# Substitutions in a minibinder against a Tindallia phosphatase

The starting design is a 67-residue minibinder whose second and third helices lie across its target, a protein-tyrosine phosphatase from Tindallia.

Target sequence: MKQVLFVCTGNTCRSPMAEALTKEHLQKNPGLKEGWNVKSAGIFAADQERATYQSIKVMDERGVDLLGHKSQRLNSQLIEESDLVLAMTRNHKESVLLTEPRAEGKVFTLREYVQGEQEDIQDPFGQNEDVYRNTARELERLIRQLVKKWEEEMEE

Starting binder: SRRELERRRRQMRRDLRRLSEIAEAGDEQGLRADAHFMIEGGLAVEQAILTAFEDRLKREIQERKAQ

Folding the sequences together gives this model.
């Protein structure tokens, strides 16, 4: 079983949404769902906080339950345990590598990993629900591509 | 590279020192918000250094409340 770790700043917005979307898409793929453990963490997270109200709401609109999310602080053990680390931004990627330099070969931004692009996934924190909704839409597009990439790797 | 990583660690220590100068006694939530925005603004952080810094500031805030 492989583990993927999504990373953002607070682990209450972007990375919880990415985690939940990935779990949802894996459930729909019988060949993959037993192959991946999915987690998320934050560079500067408090432990055991729920996702923001806006994140919960926009994910609920998509039929994805985020109420059970509990935030956690990024640490070397989480990085070491993970086979793949997917950061929301280039700066988050650098923070992962400062924390655990030996992880260099398994750390990417999510967009880089699935699209080969360098744009960051912007922080919706402190903004209105429409910004969160746009972020969720962008993340779902990227997660669909991630799971498709894993399907293709498995079929080889 | 290792040299670039060490340069970033020195910059991180400077930025965290600046953050502690901004943080007011008794305002942990303000500290968290400021750190959040600094990280989103480009401050790369190493967890061991960040944790030690956060622990020190919490102790300083608590000591001021006890006076």
């Amino acid at each position: 079983m492989k583990q993927v770790l999504f990373v953002c700043t607070g682990n209450t917005c972007r990375s919880p949404m990415a985690e939940a979307l990935t779990k949802e898409h894996l459930q729909k793929n019988p060949g993959l769902k037993e192959g991946w453990n999915v987690k998320s963490a934050g560079i500067f997270a408090a432990d055991q906080e729920r996702a923001t109200y806006q994140s919960i709401k926009v994910m609920d609109e998509r039929g994805v339950d985020l109420l059970g999310h509990k935030s956690q602080r990024l640490n070397s053990q989480l990085i070491e345990e993970s086979d793949l680390v997917l950061a929301m931004t280039r700066n988050h990627k650098e923070s992962v590598l400062l924390t655990e330099p030996r992880a260099e070969g398994k750390v990417f931004t999510l967009r880089e990993y699935v699209q080969g692009e360098q744009e960051d996934i912007q922080d919706p924190f402190g903004q209105n629900e429409d910004v969160y909704r746009n972020t969720a839409r962008e993340l779902e597009r990227l997660i669909r591509q991630l799971v498709k990439k894993w399907e293709e790797e498995m079929e080889e | 590279s290792r040299r670039e990583l060490e340069r970033r660690r020195r910059q991180m220590r400077r930025d965290l020192r600046r953050l502690s100068e901004i943080a007011e006694a008794g305002d942990e939530q303000g500290l968290r918000a400021d750190a959040h925005f600094m990280i989103e603004g480009g401050l790369a952080v190493e967890q061991a250094i960040l944790t030690a810094f956060e622990d020190r500031l919490k102790r300083e805030i608590q000591e001021r409340k006890a006076q």

The binder's R32, A35, I39, L50 and E54 surround the target's F44, and E54 also pairs with target R73. Binder H36 hydrogen-bonds to target D123, while binder E40 forms a salt bridge with target R14 and hydrogen bonds with T9 and H92. The first helix reaches the target's E94 and L98.

All structures and binding changes here come from a prediction model's assessment of each variant, not from measurement. Each trial alters the current lead, initially the starting design, and its substitutions carry forward only if it takes over as lead.

## Trial 1

Gain, loss or no change from R32M+I39R+E40R+L50Y? A large predicted loss, with no reliable placement of the binder. E40R puts a positive charge where glutamate paired with target R14, and I39R charges a hydrophobic contact with target I43 and F44. Either could be costly, though the other two substitutions also border F44.

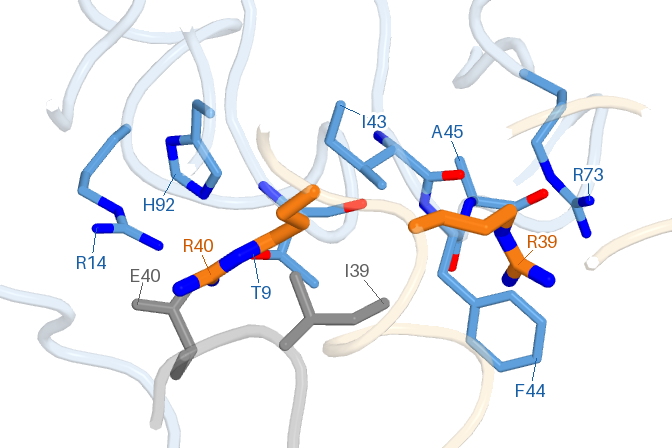
E40R and I39R are overlaid on the earlier pose near target R14 and F44, with old side chains gray, new ones orange and target residues blue. Here and below, any dashes link polar atoms that lie close in one sampled model; the text counts only contacts that most of the models share.

## Trial 2

Is R32L+G42A+E46A+E54R good or bad for binding? Very bad, by prediction, and the model finds no convincing pose. E54R turns a salt bridge with target R73 into a possible repulsion. The others alter side chains beside target F44 (R32L), N91 (G42A) and L98 (E46A), so blame cannot be assigned.

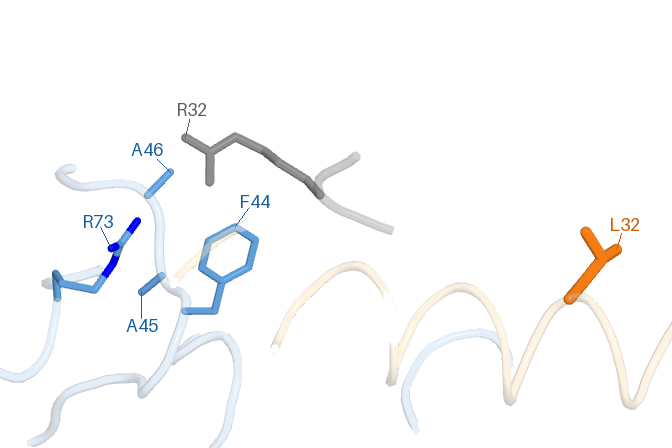
R32L is overlaid on the earlier pose beside target F44 and R73.

## Trial 3

Could L43N+E54D weaken the interaction? Unlikely; it should strengthen it greatly, and this becomes the current lead. The binder's loop residue 43 gives up its backbone hydrogen bond to target N91, and the shorter D54 keeps touching target F44 but releases R73.

The binder shifts, and neighbours take over: G42 bonds to N91 through the backbone, D55 pairs with R73, and Q47 settles against target I43. Binder R8 loses target E94, I39 its bond to N91, and V45 its contact with I43. The new seating may explain the gain, but neither substitution is isolated.

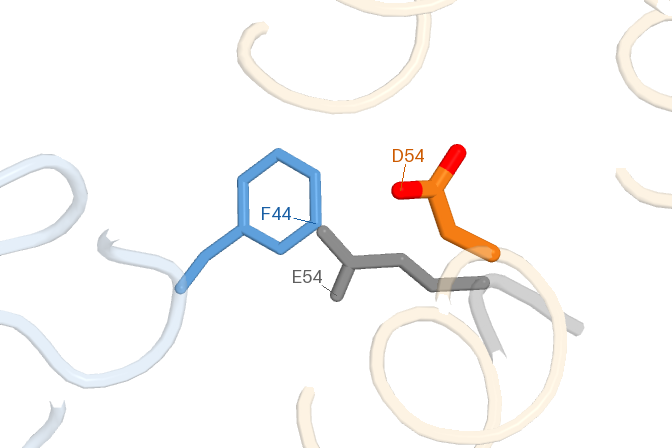
E54D is shown beside target F44, with the old binder overlaid on the new pose.

## Trial 4

Is F37R+E40D a good idea or a bad one? A bad one; predicted binding drops sharply. Binder residue 37, on helix 2, trades aromatic contact with target F125 for a glancing touch. D40 keeps the links to target T9 and R14 and adds one to H92. A shorter acid might hold them under strain, but the contacts do not explain the size of the loss.

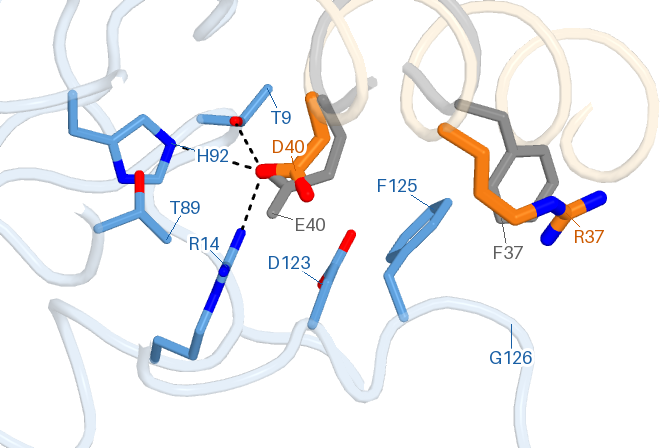
E40D and F37R are shown with target T9, R14, H92, D123 and F125.

## Trial 5

Is it true that A33E+Q47M+T51V+F53R would impair recognition? True; modelled recognition suffers badly. Binder residue 33 draws back from target F125, and M47 exchanges target I43 and a hydrogen bond to S95 for contact with N91 and H92. V51 stays against target F44, which binder H36 now also reaches. Residue 53 has no lasting target contact either way, so any harm from charging it would probably be indirect.

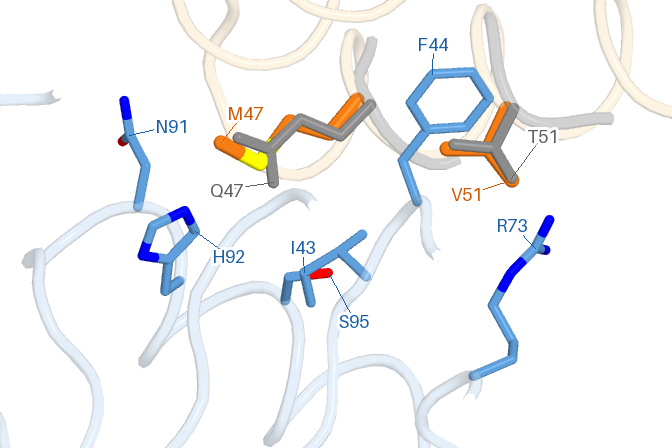
Q47M and T51V are shown with target I43, F44, N91, H92 and S95.

## Trial 6

Does A35K+H36F+A44E+V45F affect binding? It seems to: predicted binding weakens severely, leaving no dependable pose. H36F removes the group that hydrogen-bonds to target D123. A35K puts a long, charged side chain against target F44, and A44E brings an acid beside target E94. V45F adds bulk near target L98. Any of these could contribute.

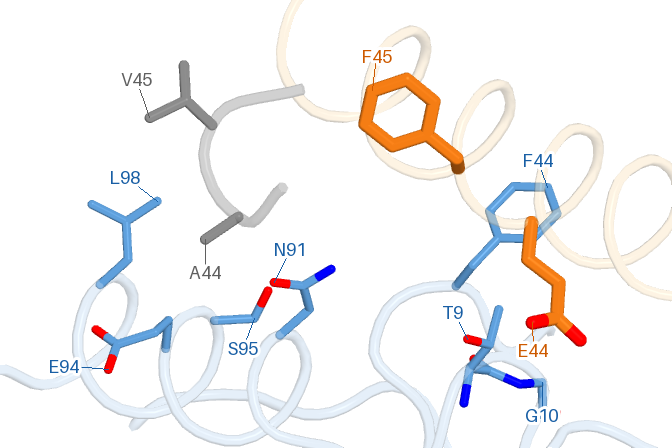
A44E and V45F are overlaid on the earlier pose near target E94, S95 and L98.

## Trial 7

Gain, loss or no change from R9A+F37R+T51V+R56L? A predicted gain, making this the current lead. T51V replaces a hydroxyl with a methyl beside target F44, plausibly a better match for the ring, and binder H36 again reaches F44. R37 lets go of target F125, while binder residues 9 and 56 remain off the interface.

No single substitution earns the credit. Still, F37R is tolerable here, which casts suspicion on E40D in trial 4.

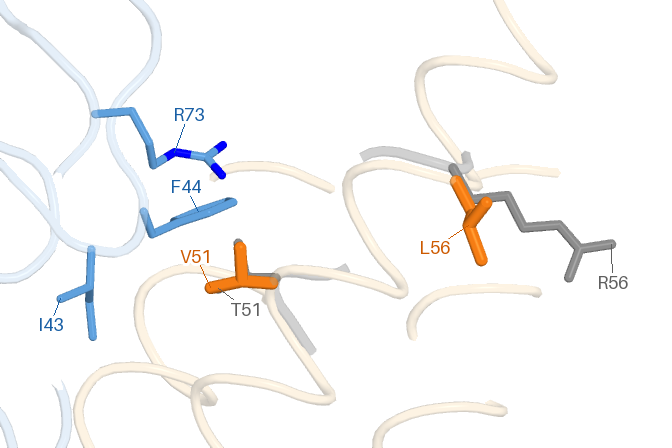
T51V and R56L are shown with target I43, F44 and R73.

## Trial 8

Is L5R+Q47M+D54H+L56M good or bad for binding? Good, by prediction, and it becomes the current lead. M47 leaves target I43 and S95 to lie against N91. H54 offers target F44 a ring in place of a carboxylate, which may suit it better, and binder R32 gains contact with F44 too. Binder residues 5 and 56 stay clear of the target.

Both Q47M and T51V now appear in improved designs, so trial 5's loss probably involves its other substitutions or that particular combination.

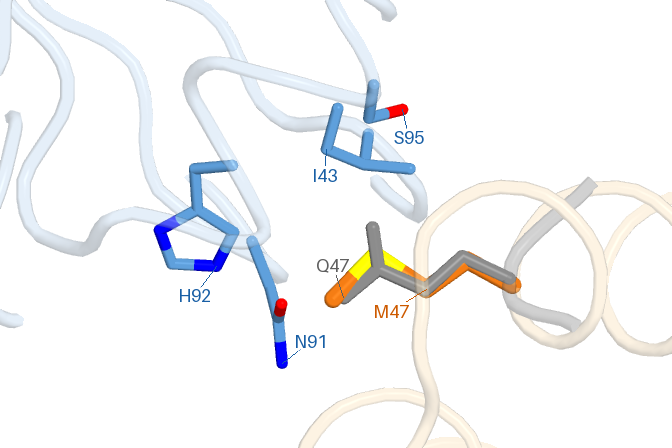
Q47M is shown with target I43, N91, H92 and S95.

## Trial 9

Could E40M+V45L+A48S+D55E weaken the interaction? Yes, it likely weakens it greatly. M40 touches target F125 but cannot replace glutamate's bonds to T9 and R14. Binder residues 45 and 48 still only graze target L98, and E55 keeps the bridge to R73, making E40M the main suspect.

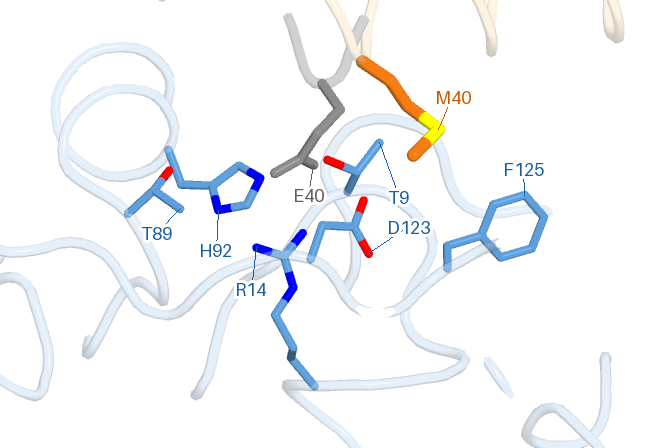
E40M is shown with target T9, R14, D123 and F125.

## Trial 10

Is H36E+I39M+A48I+D55E a good idea or a bad one? A bad one; expected affinity falls steeply. E36 retains target F44 but loses T9, F125 and the hydrogen bond to D123, an acid likely to repel it. M39 keeps F44, E55 keeps target R73, and I48 gains fuller contact with target L98, evidently too little compensation.

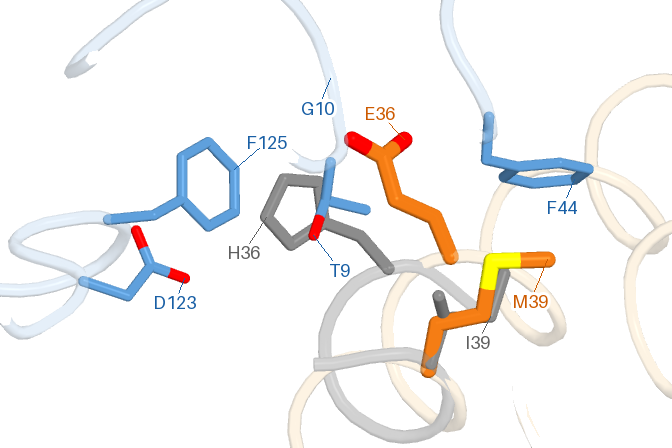
H36E and I39M are shown with target T9, F44, D123 and F125.

## Trial 11

Is it true that R32W+A35V+M47Q+V51I would impair recognition? True, and the predicted damage is large. W32 loses arginine's salt bridge to target E49, while Q47 returns from target N91 to I43 and S95. Binder residues 32, 35 and 51 all grow against target F44, and I51 also reaches I43. Crowding may explain why binder H36 loses its bond to target D123 and binder A44 leaves S95.

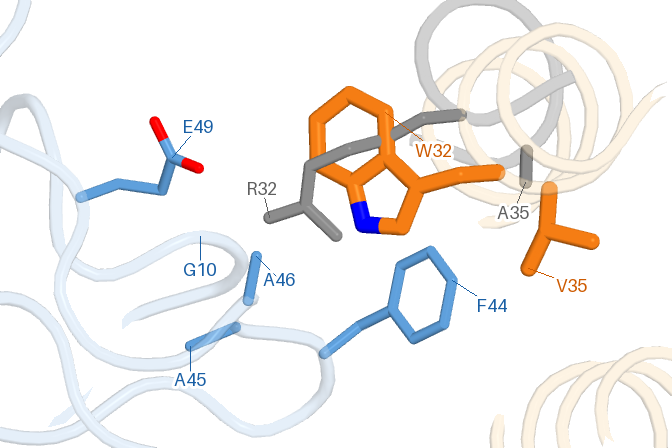
R32W and A35V are shown with target F44 and E49.

## Trial 12

Does R37D+I39A+E40F+A44Q affect binding? It seems to: modelled binding falls drastically, and the pose becomes uncertain. E40F removes the partner of target R14 and T9, I39A shrinks a contact with target F44, and A44Q adds bulk against target E94 and S95. Binder residue 37 has no firm contact to lose, so those three look more responsible.

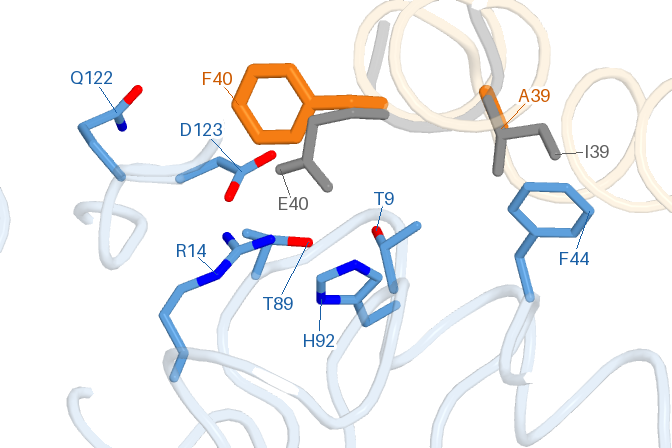
E40F and I39A are overlaid on the earlier pose near target T9, R14 and F44.

## Trial 13

Gain, loss or no change from M12L+G42A? Essentially no predicted change, so the current lead stands. Binder residue 12 lies off the interface, and A42 keeps the hydrogen bond to target N91, which uses the binder's backbone. Binder A44 picks up target L98 without apparent benefit.

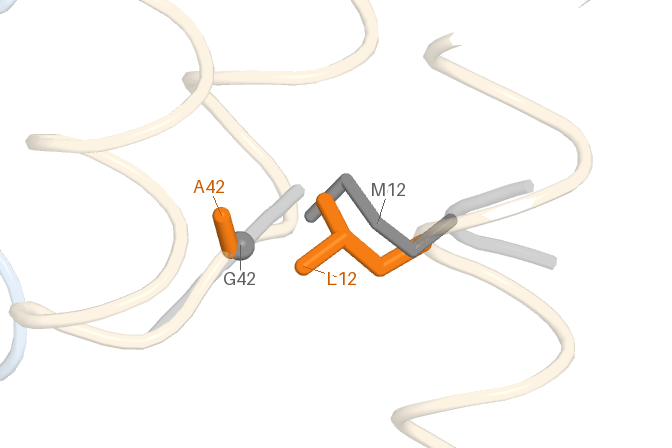
G42A and M12L are shown, with no target residue near enough to draw.

## Trial 14

Is A35V+M47L+H54L+D55S good or bad for binding? Very bad, by prediction, with no trustworthy pose. D55S removes the charge pairing with target R73. A35V and H54L reshape the surface against target F44, and M47L puts a branched side chain by target N91. A35V also features in trial 11's loss, hinting at limited room there.

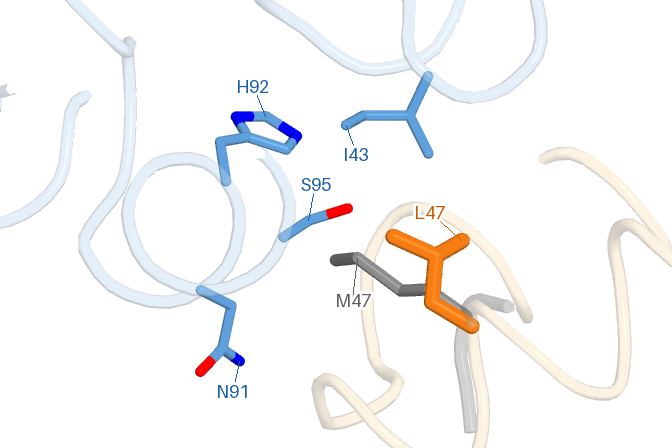
M47L is overlaid on the earlier pose near target I43, N91, H92 and S95.

## Trial 15

Could A33G+A35P+E40M+A44K weaken the interaction? Yes, it likely weakens it severely, and the model cannot place the binder reliably. Glycine and proline may destabilize helix 2 where it faces target F125 and F44. E40M again removes the acid serving target R14, and A44K enlarges the contact with target E94 and S95.

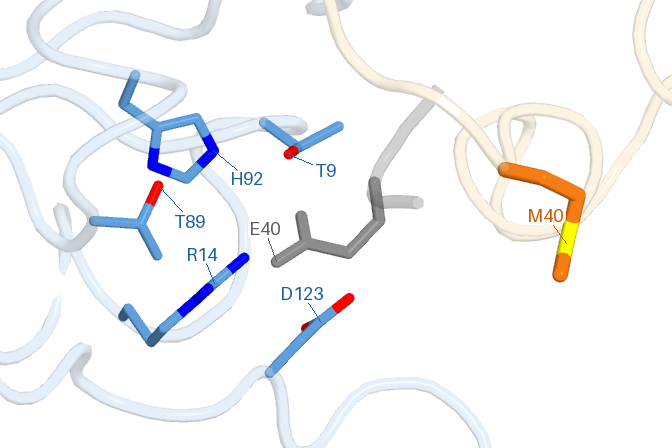
E40M is overlaid on the earlier pose near target T9, R14 and D123.

## Trial 16

Is R37K+I39L+N43L+V45I a good idea or a bad one? A bad one; predicted binding drops heavily. L39 keeps target F44 and adds T9, K37 stays off the target, and binder residues 43 and 45 still only brush target N91 and L98. The contacts do not explain this. N43L reverses part of trial 3, so asparagine may help shape the binder's loop.

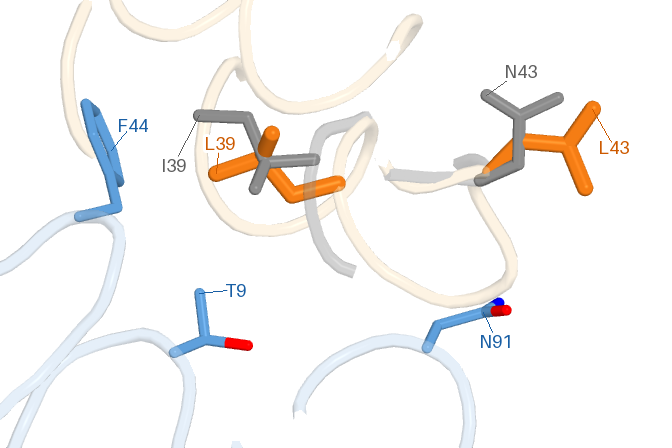
I39L and N43L are shown with target T9, F44 and N91.

## Trial 17

Is it true that A33D+G42A would impair recognition? Not true; modelled recognition stays about level, and the current lead stands. Binder residue 33 only skims target F125 before and after, and A42 again preserves the backbone bond to target N91. Tolerance of an acid at 33 points tentatively toward F53R as the trouble in trial 5.

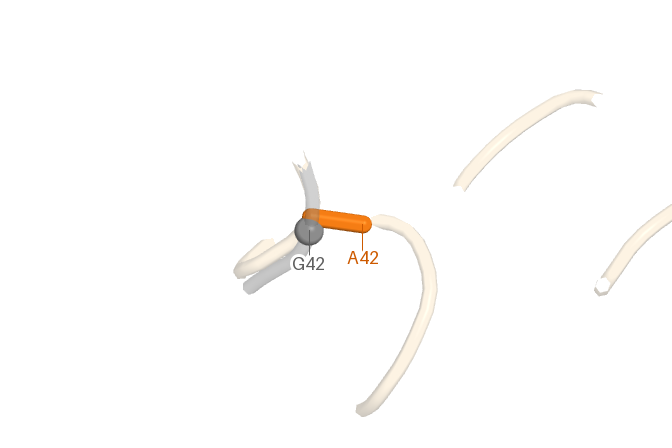
G42A is shown, with no target residue within drawing range.

## What the target asks of a binder

The best design comes from trial 8 and differs from the start by L5R+R9A+F37R+L43N+Q47M+T51V+E54H+R56M. Its predicted binding is far better, and its interface is modelled with confidence.

Final binder: SRRERERRARQMRRDLRRLSEIAEAGDEQGLRADAHRMIEGGNAVEMAILVAFHDMLKREIQERKAQ

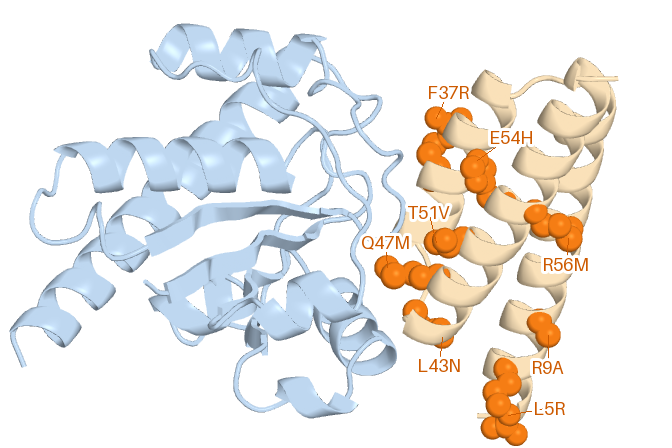
The final complex shows the target in pale blue, the binder in pale orange and side chains differing from the start as orange spheres.

The predictions favor a close fit around target F44, built from the binder's small A35, hydrophobic I39 and V51, and R32, H36 and H54. Polar anchors surround it: binder E40 with target R14 and T9, H36 with D123, D55 with R73, and R32 with E49. Binder M47 and the backbone at 42, whether glycine or alanine, meet target N91, while a small A44 fits against target E94 and S95. Asparagine at binder position 43 seems worth keeping despite its slight contact.

The predictions discourage replacing the binder's E40 or H36, enlarging A35 or A44, or removing the acid facing target R73. Extra contact with target L98 shows no benefit. Because every trial combines substitutions, these preferences for individual positions remain inferences.